# Nanobody variants against a DUF192 domain-containing protein

Target, a DUF192 domain-containing protein from Chloroflexota: MSSWRVIRNAGNNEIVLAHAKVCSSFLCHLKGLQFSRKLPPDRGLWFINDRESRSQTSIHMFFVFFTIGVIWVDATGRVVDKALAKPWRPYYAPKAPARDFIEALPDILDRVQVGDQLVFEDTSA

Starting nanobody, numbered sequentially along the chain: QVQLVESGGGLVQAGGSLRLSCAASGFTSGIIGMAWFRRAPGKEREFVAAIRWSTGTTFYTDSVKGRFTISRDHAKNTVSLQMNSLRPEDTAVYYCAALVKNYTTAREQAYWGQGTRVTVSA

A model of the two together, with the target as the first chain:
Amino acid sequence: MSSWRVIRNAGNNEIVLAHAKVCSSFLCHLKGLQFSRKLPPDRGLWFINDRESRSQTSIHMFFVFFTIGVIWVDATGRVVDKALAKPWRPYYAPKAPARDFIEALPDILDRVQVGDQLVFEDTSA
Amino acid sequence: QVQLVESGGGLVQAGGSLRLSCAASGFTSGIIGMAWFRRAPGKEREFVAAIRWSTGTTFYTDSVKGRFTISRDHAKNTVSLQMNSLRPEDTAVYYCAALVKNYTTAREQAYWGQGTRVTVSA
Repeated sequence: MSSWRVIRNAGNNEIVLAHAKVCSSFLCHLKGLQFSRKLPPDRGLWFINDRESRSQTSIHMFFVFFTIGVIWVDATGRVVDKALAKPWRPYYAPKAPARDFIEALPDILDRVQVGDQLVFEDTSA
Repeated sequence: QVQLVESGGGLVQAGGSLRLSCAASGFTSGIIGMAWFRRAPGKEREFVAAIRWSTGTTFYTDSVKGRFTISRDHAKNTVSLQMNSLRPEDTAVYYCAALVKNYTTAREQAYWGQGTRVTVSA
């Protein structure tokens, strides 16, 4: 079973992120993109929590050295917010409760709007 | 209460060297990483160097690579910044920062020192 997913926008059937690493473990949540020197194109992280919350899906950018795009989704996969997150900034939070968020290079922000439905598809190993 | 105390700032001529030190105390939890930032007059605070506490892996802003070296004393919770080949544009107040994990609450919190002044004369 691959820990990678394709994230697709159900409304227009286009790929939002081709290589999303599933991040559901405590250690993955702890580490995230901290201390990474770069992030390849079309690669990112999909952080999954156990319930919808604004506070549990808030992030900080300490020890993240490059600008990223953040997409927040609710438990059904609907986009509730998105943001451009700059290095070393203390706080970004979704405007509405989210269960998950996706961190990737900023270009993913052009591929979604608030209210879009996302689909998370398994990939071949 | 977590405290960060910087030392080692001062006045130095261009081409000279300084070593900054920052001691972290008051921890009941673990340090994730420590970093140096600087603020030049009239400018925003900018990242200079960082070190990952568990591995000693280092990170530098481009303008200081090859001239500055960040190091840690893991046992004493102390980070140092060796600054060589100093230039007038390195003139700034230098701030130590630490990111600390509270393993009871799983929260991460950043702490900042008061800053130490570095002046590099031409």

All structures and effects on binding are computed rather than measured, so they may be mistaken.

## F59L

F59L, in CDR2 of the starting nanobody, is predicted to be harmful. Phe59 lies against the target's Phe35, Arg37 and Phe65, whereas the leucine variant cannot be placed on the target with confidence. Leucine is still hydrophobic, but it probably lacks the broad, flat face that suits these aromatic rings and the arginine side chain. The starting design remains the baseline.

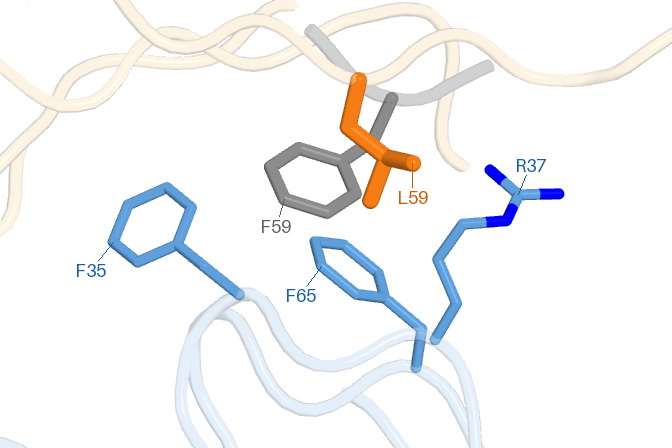
F59L is shown with the old side chain in gray, the new one in orange, and target residues Phe35, Arg37 and Phe65 in blue. Dashes in these pictures mark polar contacts in a single prediction; a bond that most other predictions lack is treated as absent in the text.

## A50V

With A50V in CDR2, predicted affinity falls. The methyl group of Ala50 nestles among the target's Phe63, Phe65 and Trp88, and no reliable complex emerges with valine. A branched side chain may be too bulky for the space between these rings, so Ala50 stays.

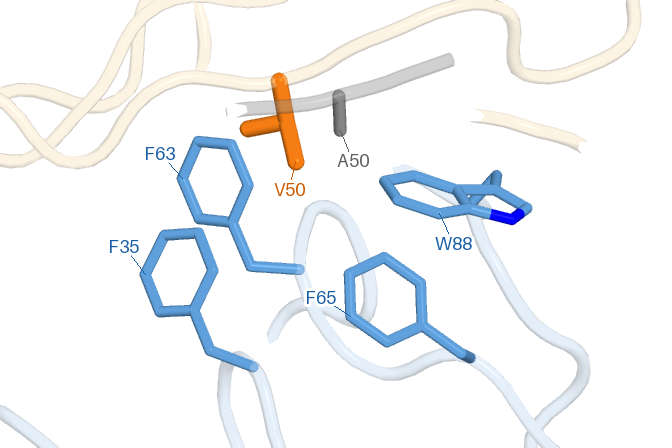
A50V is shown with target residues Phe35, Phe63, Phe65 and Trp88.

## T57Q

The CDR2 mutation T57Q is predicted to be helpful. Thr57 only grazes the target's Arg37, while Gln57 brushes both Arg37 and Phe35. A longer, uncharged polar side chain may reach this target loop more comfortably, although such light contacts explain little. This variant becomes the baseline.

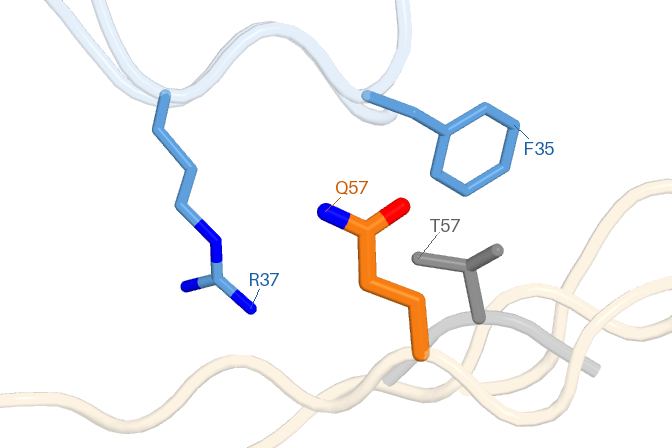
T57Q appears beside the target's Phe35 and Arg37.

## Q57F

Q57F puts an aromatic ring at the same position, and predicted affinity decreases sharply. Glutamine's light contact with the target's Phe35 and Arg37 gives way to an uncertain binding arrangement. The rigid ring may not fit where a flexible, polar side chain does. Gln57 is kept.

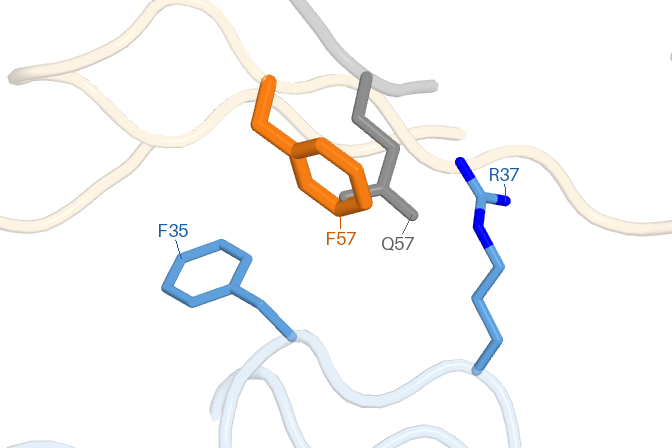
Q57F is drawn with target residues Phe35 and Arg37.

## I32A

In CDR1, I32A is predicted to be very harmful. Ile32 rests against the target's Phe35, and the alanine variant has no dependable bound structure. Trimming the side chain to a methyl group probably removes hydrophobic cover from that ring. The baseline retains Ile32.

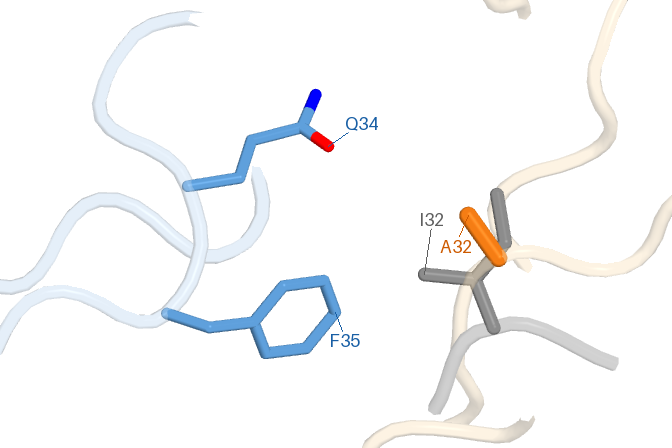
I32A is shown near the target's Gln34 and Phe35.

## F59L with Gln57 present

When F59L is made on the baseline carrying T57Q, predicted affinity is much lower. Phe59 again meets the target's Phe35, Arg37 and Phe65, and leucine again leaves the complex poorly defined. A loss in both backgrounds supports the inference that the ring matters here. Phe59 stays.

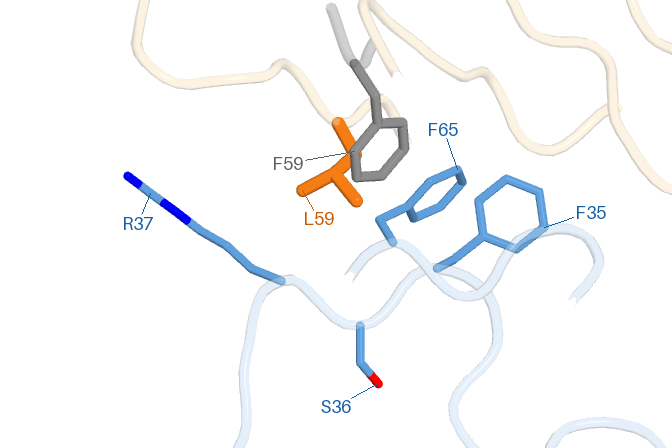
F59L appears with target residues Phe35, Ser36, Arg37 and Phe65.

## Q57K

Q57K is predicted to be harmful. Where neutral glutamine skims the target's Phe35 and Arg37, lysine brings a positive charge close to that of Arg37. Repulsion is the likely cost, which suggests that length and flexibility are not enough at this CDR2 position. The baseline keeps Gln57.

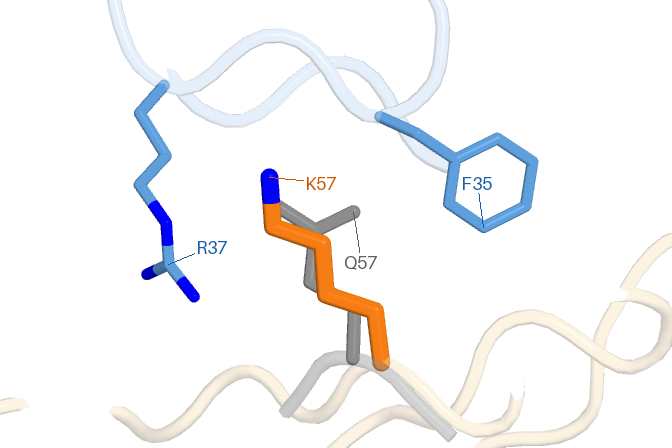
Q57K is shown beside the target's Phe35 and Arg37.

## A110M

With A110M in CDR3, predicted affinity rises substantially. Ala110 touches only the target's Phe62, but Met110 extends to Phe63 and Trp88 as well. Methionine's flexible chain and polarizable sulfur suit aromatic surfaces, and it probably fills space that alanine leaves empty. The gain comes even though the nanobody's Ala35 loses contact with the target's Trp88. Met110 joins Gln57 in the baseline.

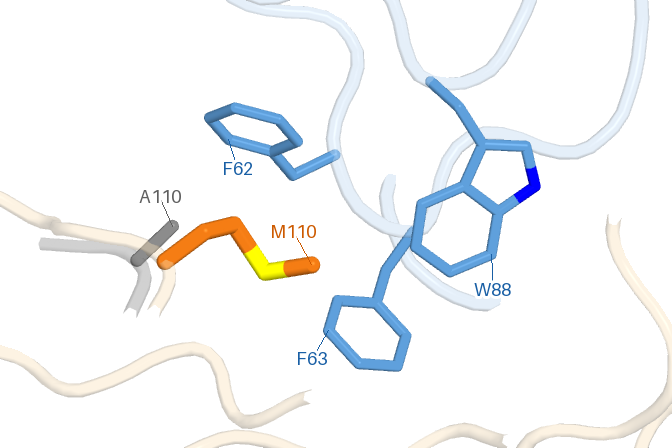
A110M is drawn with target residues Phe62, Phe63 and Trp88.

## M110P

M110P is predicted to be strongly harmful. Proline keeps the contact with the target's Phe62 but no longer reaches Phe63 or Trp88, and a contact gained between the nanobody's Leu99 and the target's His60 does not make up for this. Like alanine, proline seems too short to span the aromatic cluster, and it may also constrain the CDR3 backbone. Met110 is retained.

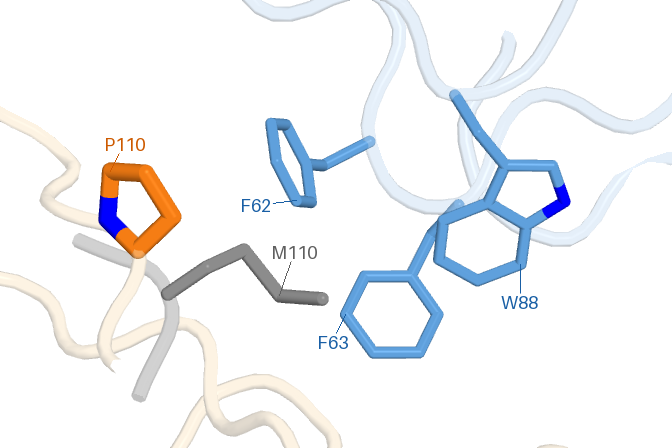
M110P appears with the target's Phe62, Phe63 and Trp88.

## K101F

After K101F, also in CDR3, predicted affinity increases. Lys101 leans on the target's Leu30, while Phe101 engages both Leu30 and Phe26. These helical target residues offer a hydrophobic surface that plausibly suits a ring better than a charged side chain. The nanobody's Glu108 also gains contact with the target's Leu30. The mutation is carried forward with T57Q and A110M.

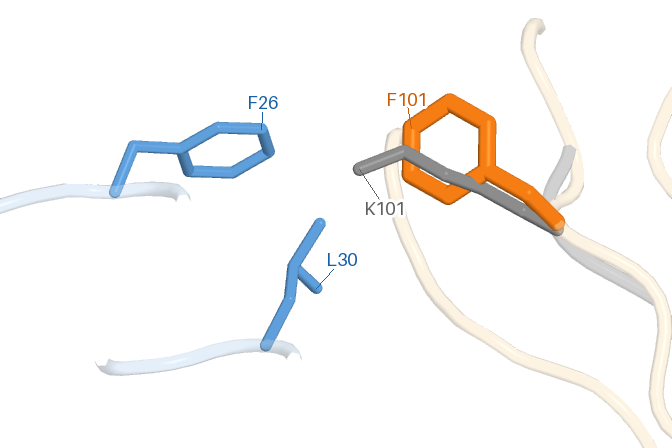
K101F is shown with target residues Phe26 and Leu30.

## T58Q

T58Q, in CDR2, is predicted to be harmless, with no clear gain. Threonine and glutamine both form a backbone hydrogen bond to the target's Arg37. That bond does not use the side chain at position 58, which probably explains the tolerance. The baseline keeps Thr58.

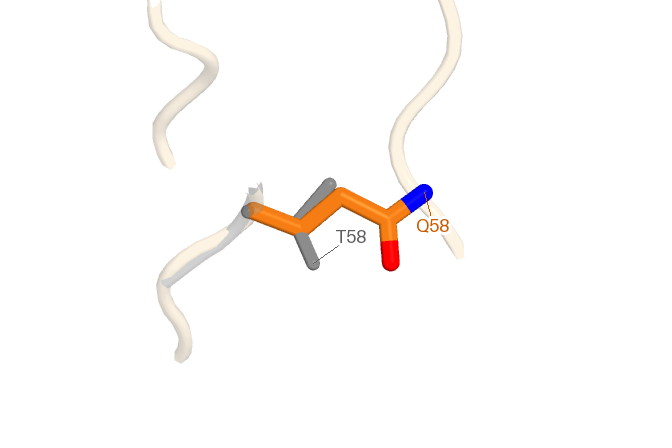
T58Q is shown alone, with no target residue close enough to be drawn.

## E108Q

E108Q leaves predicted affinity about the same. Glu108, in CDR3, touches the target's Leu30 and hydrogen bonds to its Gln34 and His60. Glutamine preserves these interactions and adds a hydrogen bond to the Leu30 backbone, while the nanobody's Ala106 comes into contact with the target's Phe26. The additions bring no evident benefit, but the result suggests that hydrogen bonding here does not require a negative charge. Glu108 stays.

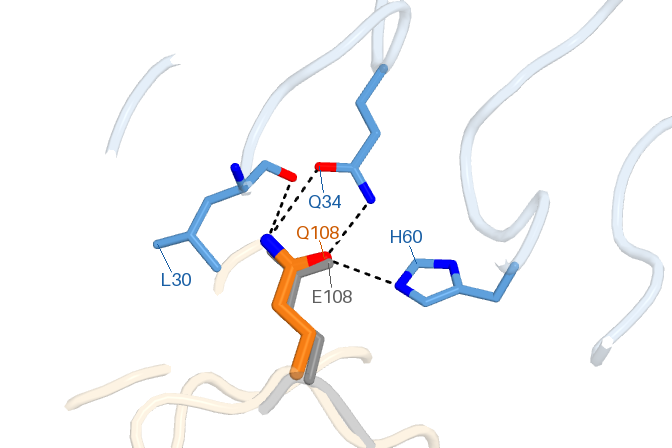
E108Q is drawn with the target's Leu30, Gln34 and His60.

## R52T

With R52T in CDR2, predicted affinity falls steeply. Arg52 lies against the target's Phe35, with its positive charge near the target's Lys31. Threonine removes that like-charge pairing and still touches Phe35. Elsewhere, nanobody Ala35 loses contact with target Phe63, and nanobody Ala106 gains contact with target Phe26. The interface may shift, but these contacts do not readily explain so large a loss. Arg52 is kept.

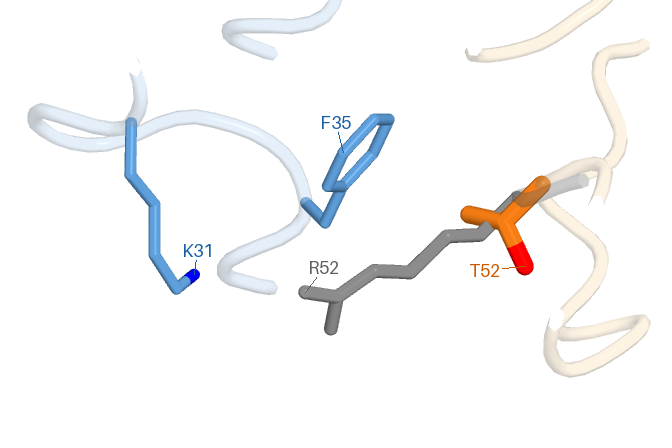
R52T appears beside target residues Lys31 and Phe35.

## G33A

The CDR1 mutation G33A is predicted to be harmful. Gly33 makes only glancing contact with the target's Phe35 and Phe63. Alanine meets both more fully, but the nanobody's Ala50 loses contact with the target's Trp88. The added methyl group may act as a wedge, keeping neighbouring surfaces from settling together. The baseline retains Gly33.

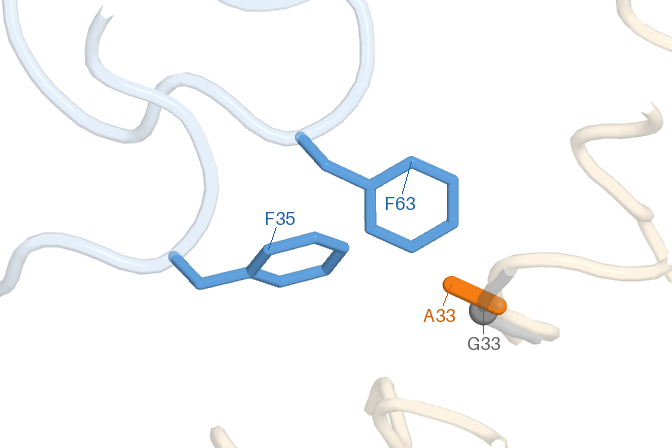
G33A is shown with the target's Phe35 and Phe63.

## R52S

R52S leaves predicted affinity essentially unchanged. Like threonine, serine keeps arginine's contact with the target's Phe35 and removes the positive charge near its Lys31. Losing arginine's length or charge is therefore unlikely to account for the R52T result on its own, and threonine's branched shape may be the problem. Arg52 remains in the baseline.

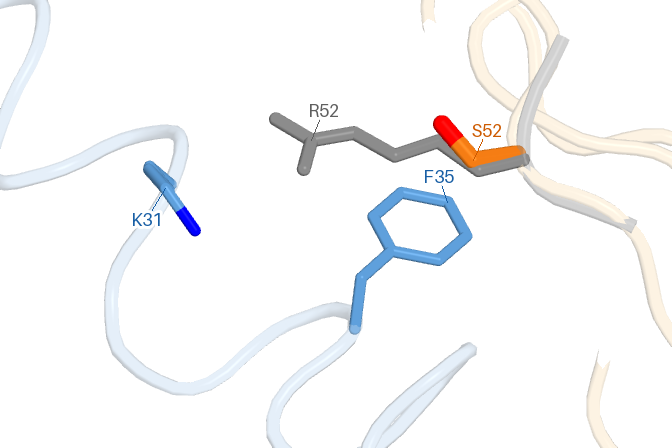
R52S is drawn with target residues Lys31 and Phe35.

## T57Q, K101F and A110M together

The best design in the series carries T57Q, K101F and A110M. Its predicted affinity is much higher than that of the starting nanobody, and its interface is modelled with confidence.

Final sequence: QVQLVESGGGLVQAGGSLRLSCAASGFTSGIIGMAWFRRAPGKEREFVAAIRWSTGQTFYTDSVKGRFTISRDHAKNTVSLQMNSLRPEDTAVYYCAALVFNYTTAREQMYWGQGTRVTVSA

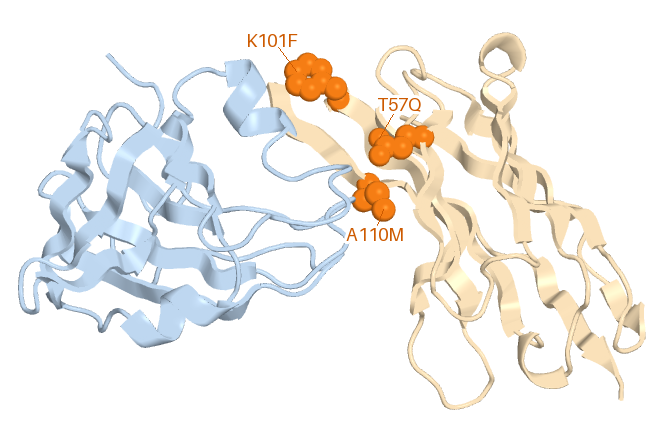
The whole final complex is shown with the target in pale blue, the nanobody in pale orange, and the side chains that differ from the start as orange spheres.

## What the predictions favor

The predictions favor close hydrophobic cover of the aromatic residues in the target's loops. The nanobody's Ile32 and Phe59 cover target Phe35, and the smaller replacements tried at both positions are predicted to be harmful. Nanobody Leu99 and a long, flexible Met110 meet target Phe62 and Phe63, with Met110 also reaching Trp88. The framework's Phe37 and Phe47 touch that same tryptophan, although neither is varied here. At nanobody position 101, an aromatic ring is preferred to lysine against the target's helical Phe26 and Leu30.

Among the nanobody's polar positions, 57 favors neutral glutamine near target Arg37, and 108 accepts glutamate or glutamine for hydrogen bonds to target Gln34 and His60. Position 58 bonds through its backbone and takes threonine or glutamine, while 52 takes arginine or serine.

The predictions argue against enlarging the nanobody's Gly33 or Ala50, where small residues appear to leave room for the target's rings. They also disfavor lysine or phenylalanine at 57, threonine at 52, and alanine or proline at 110.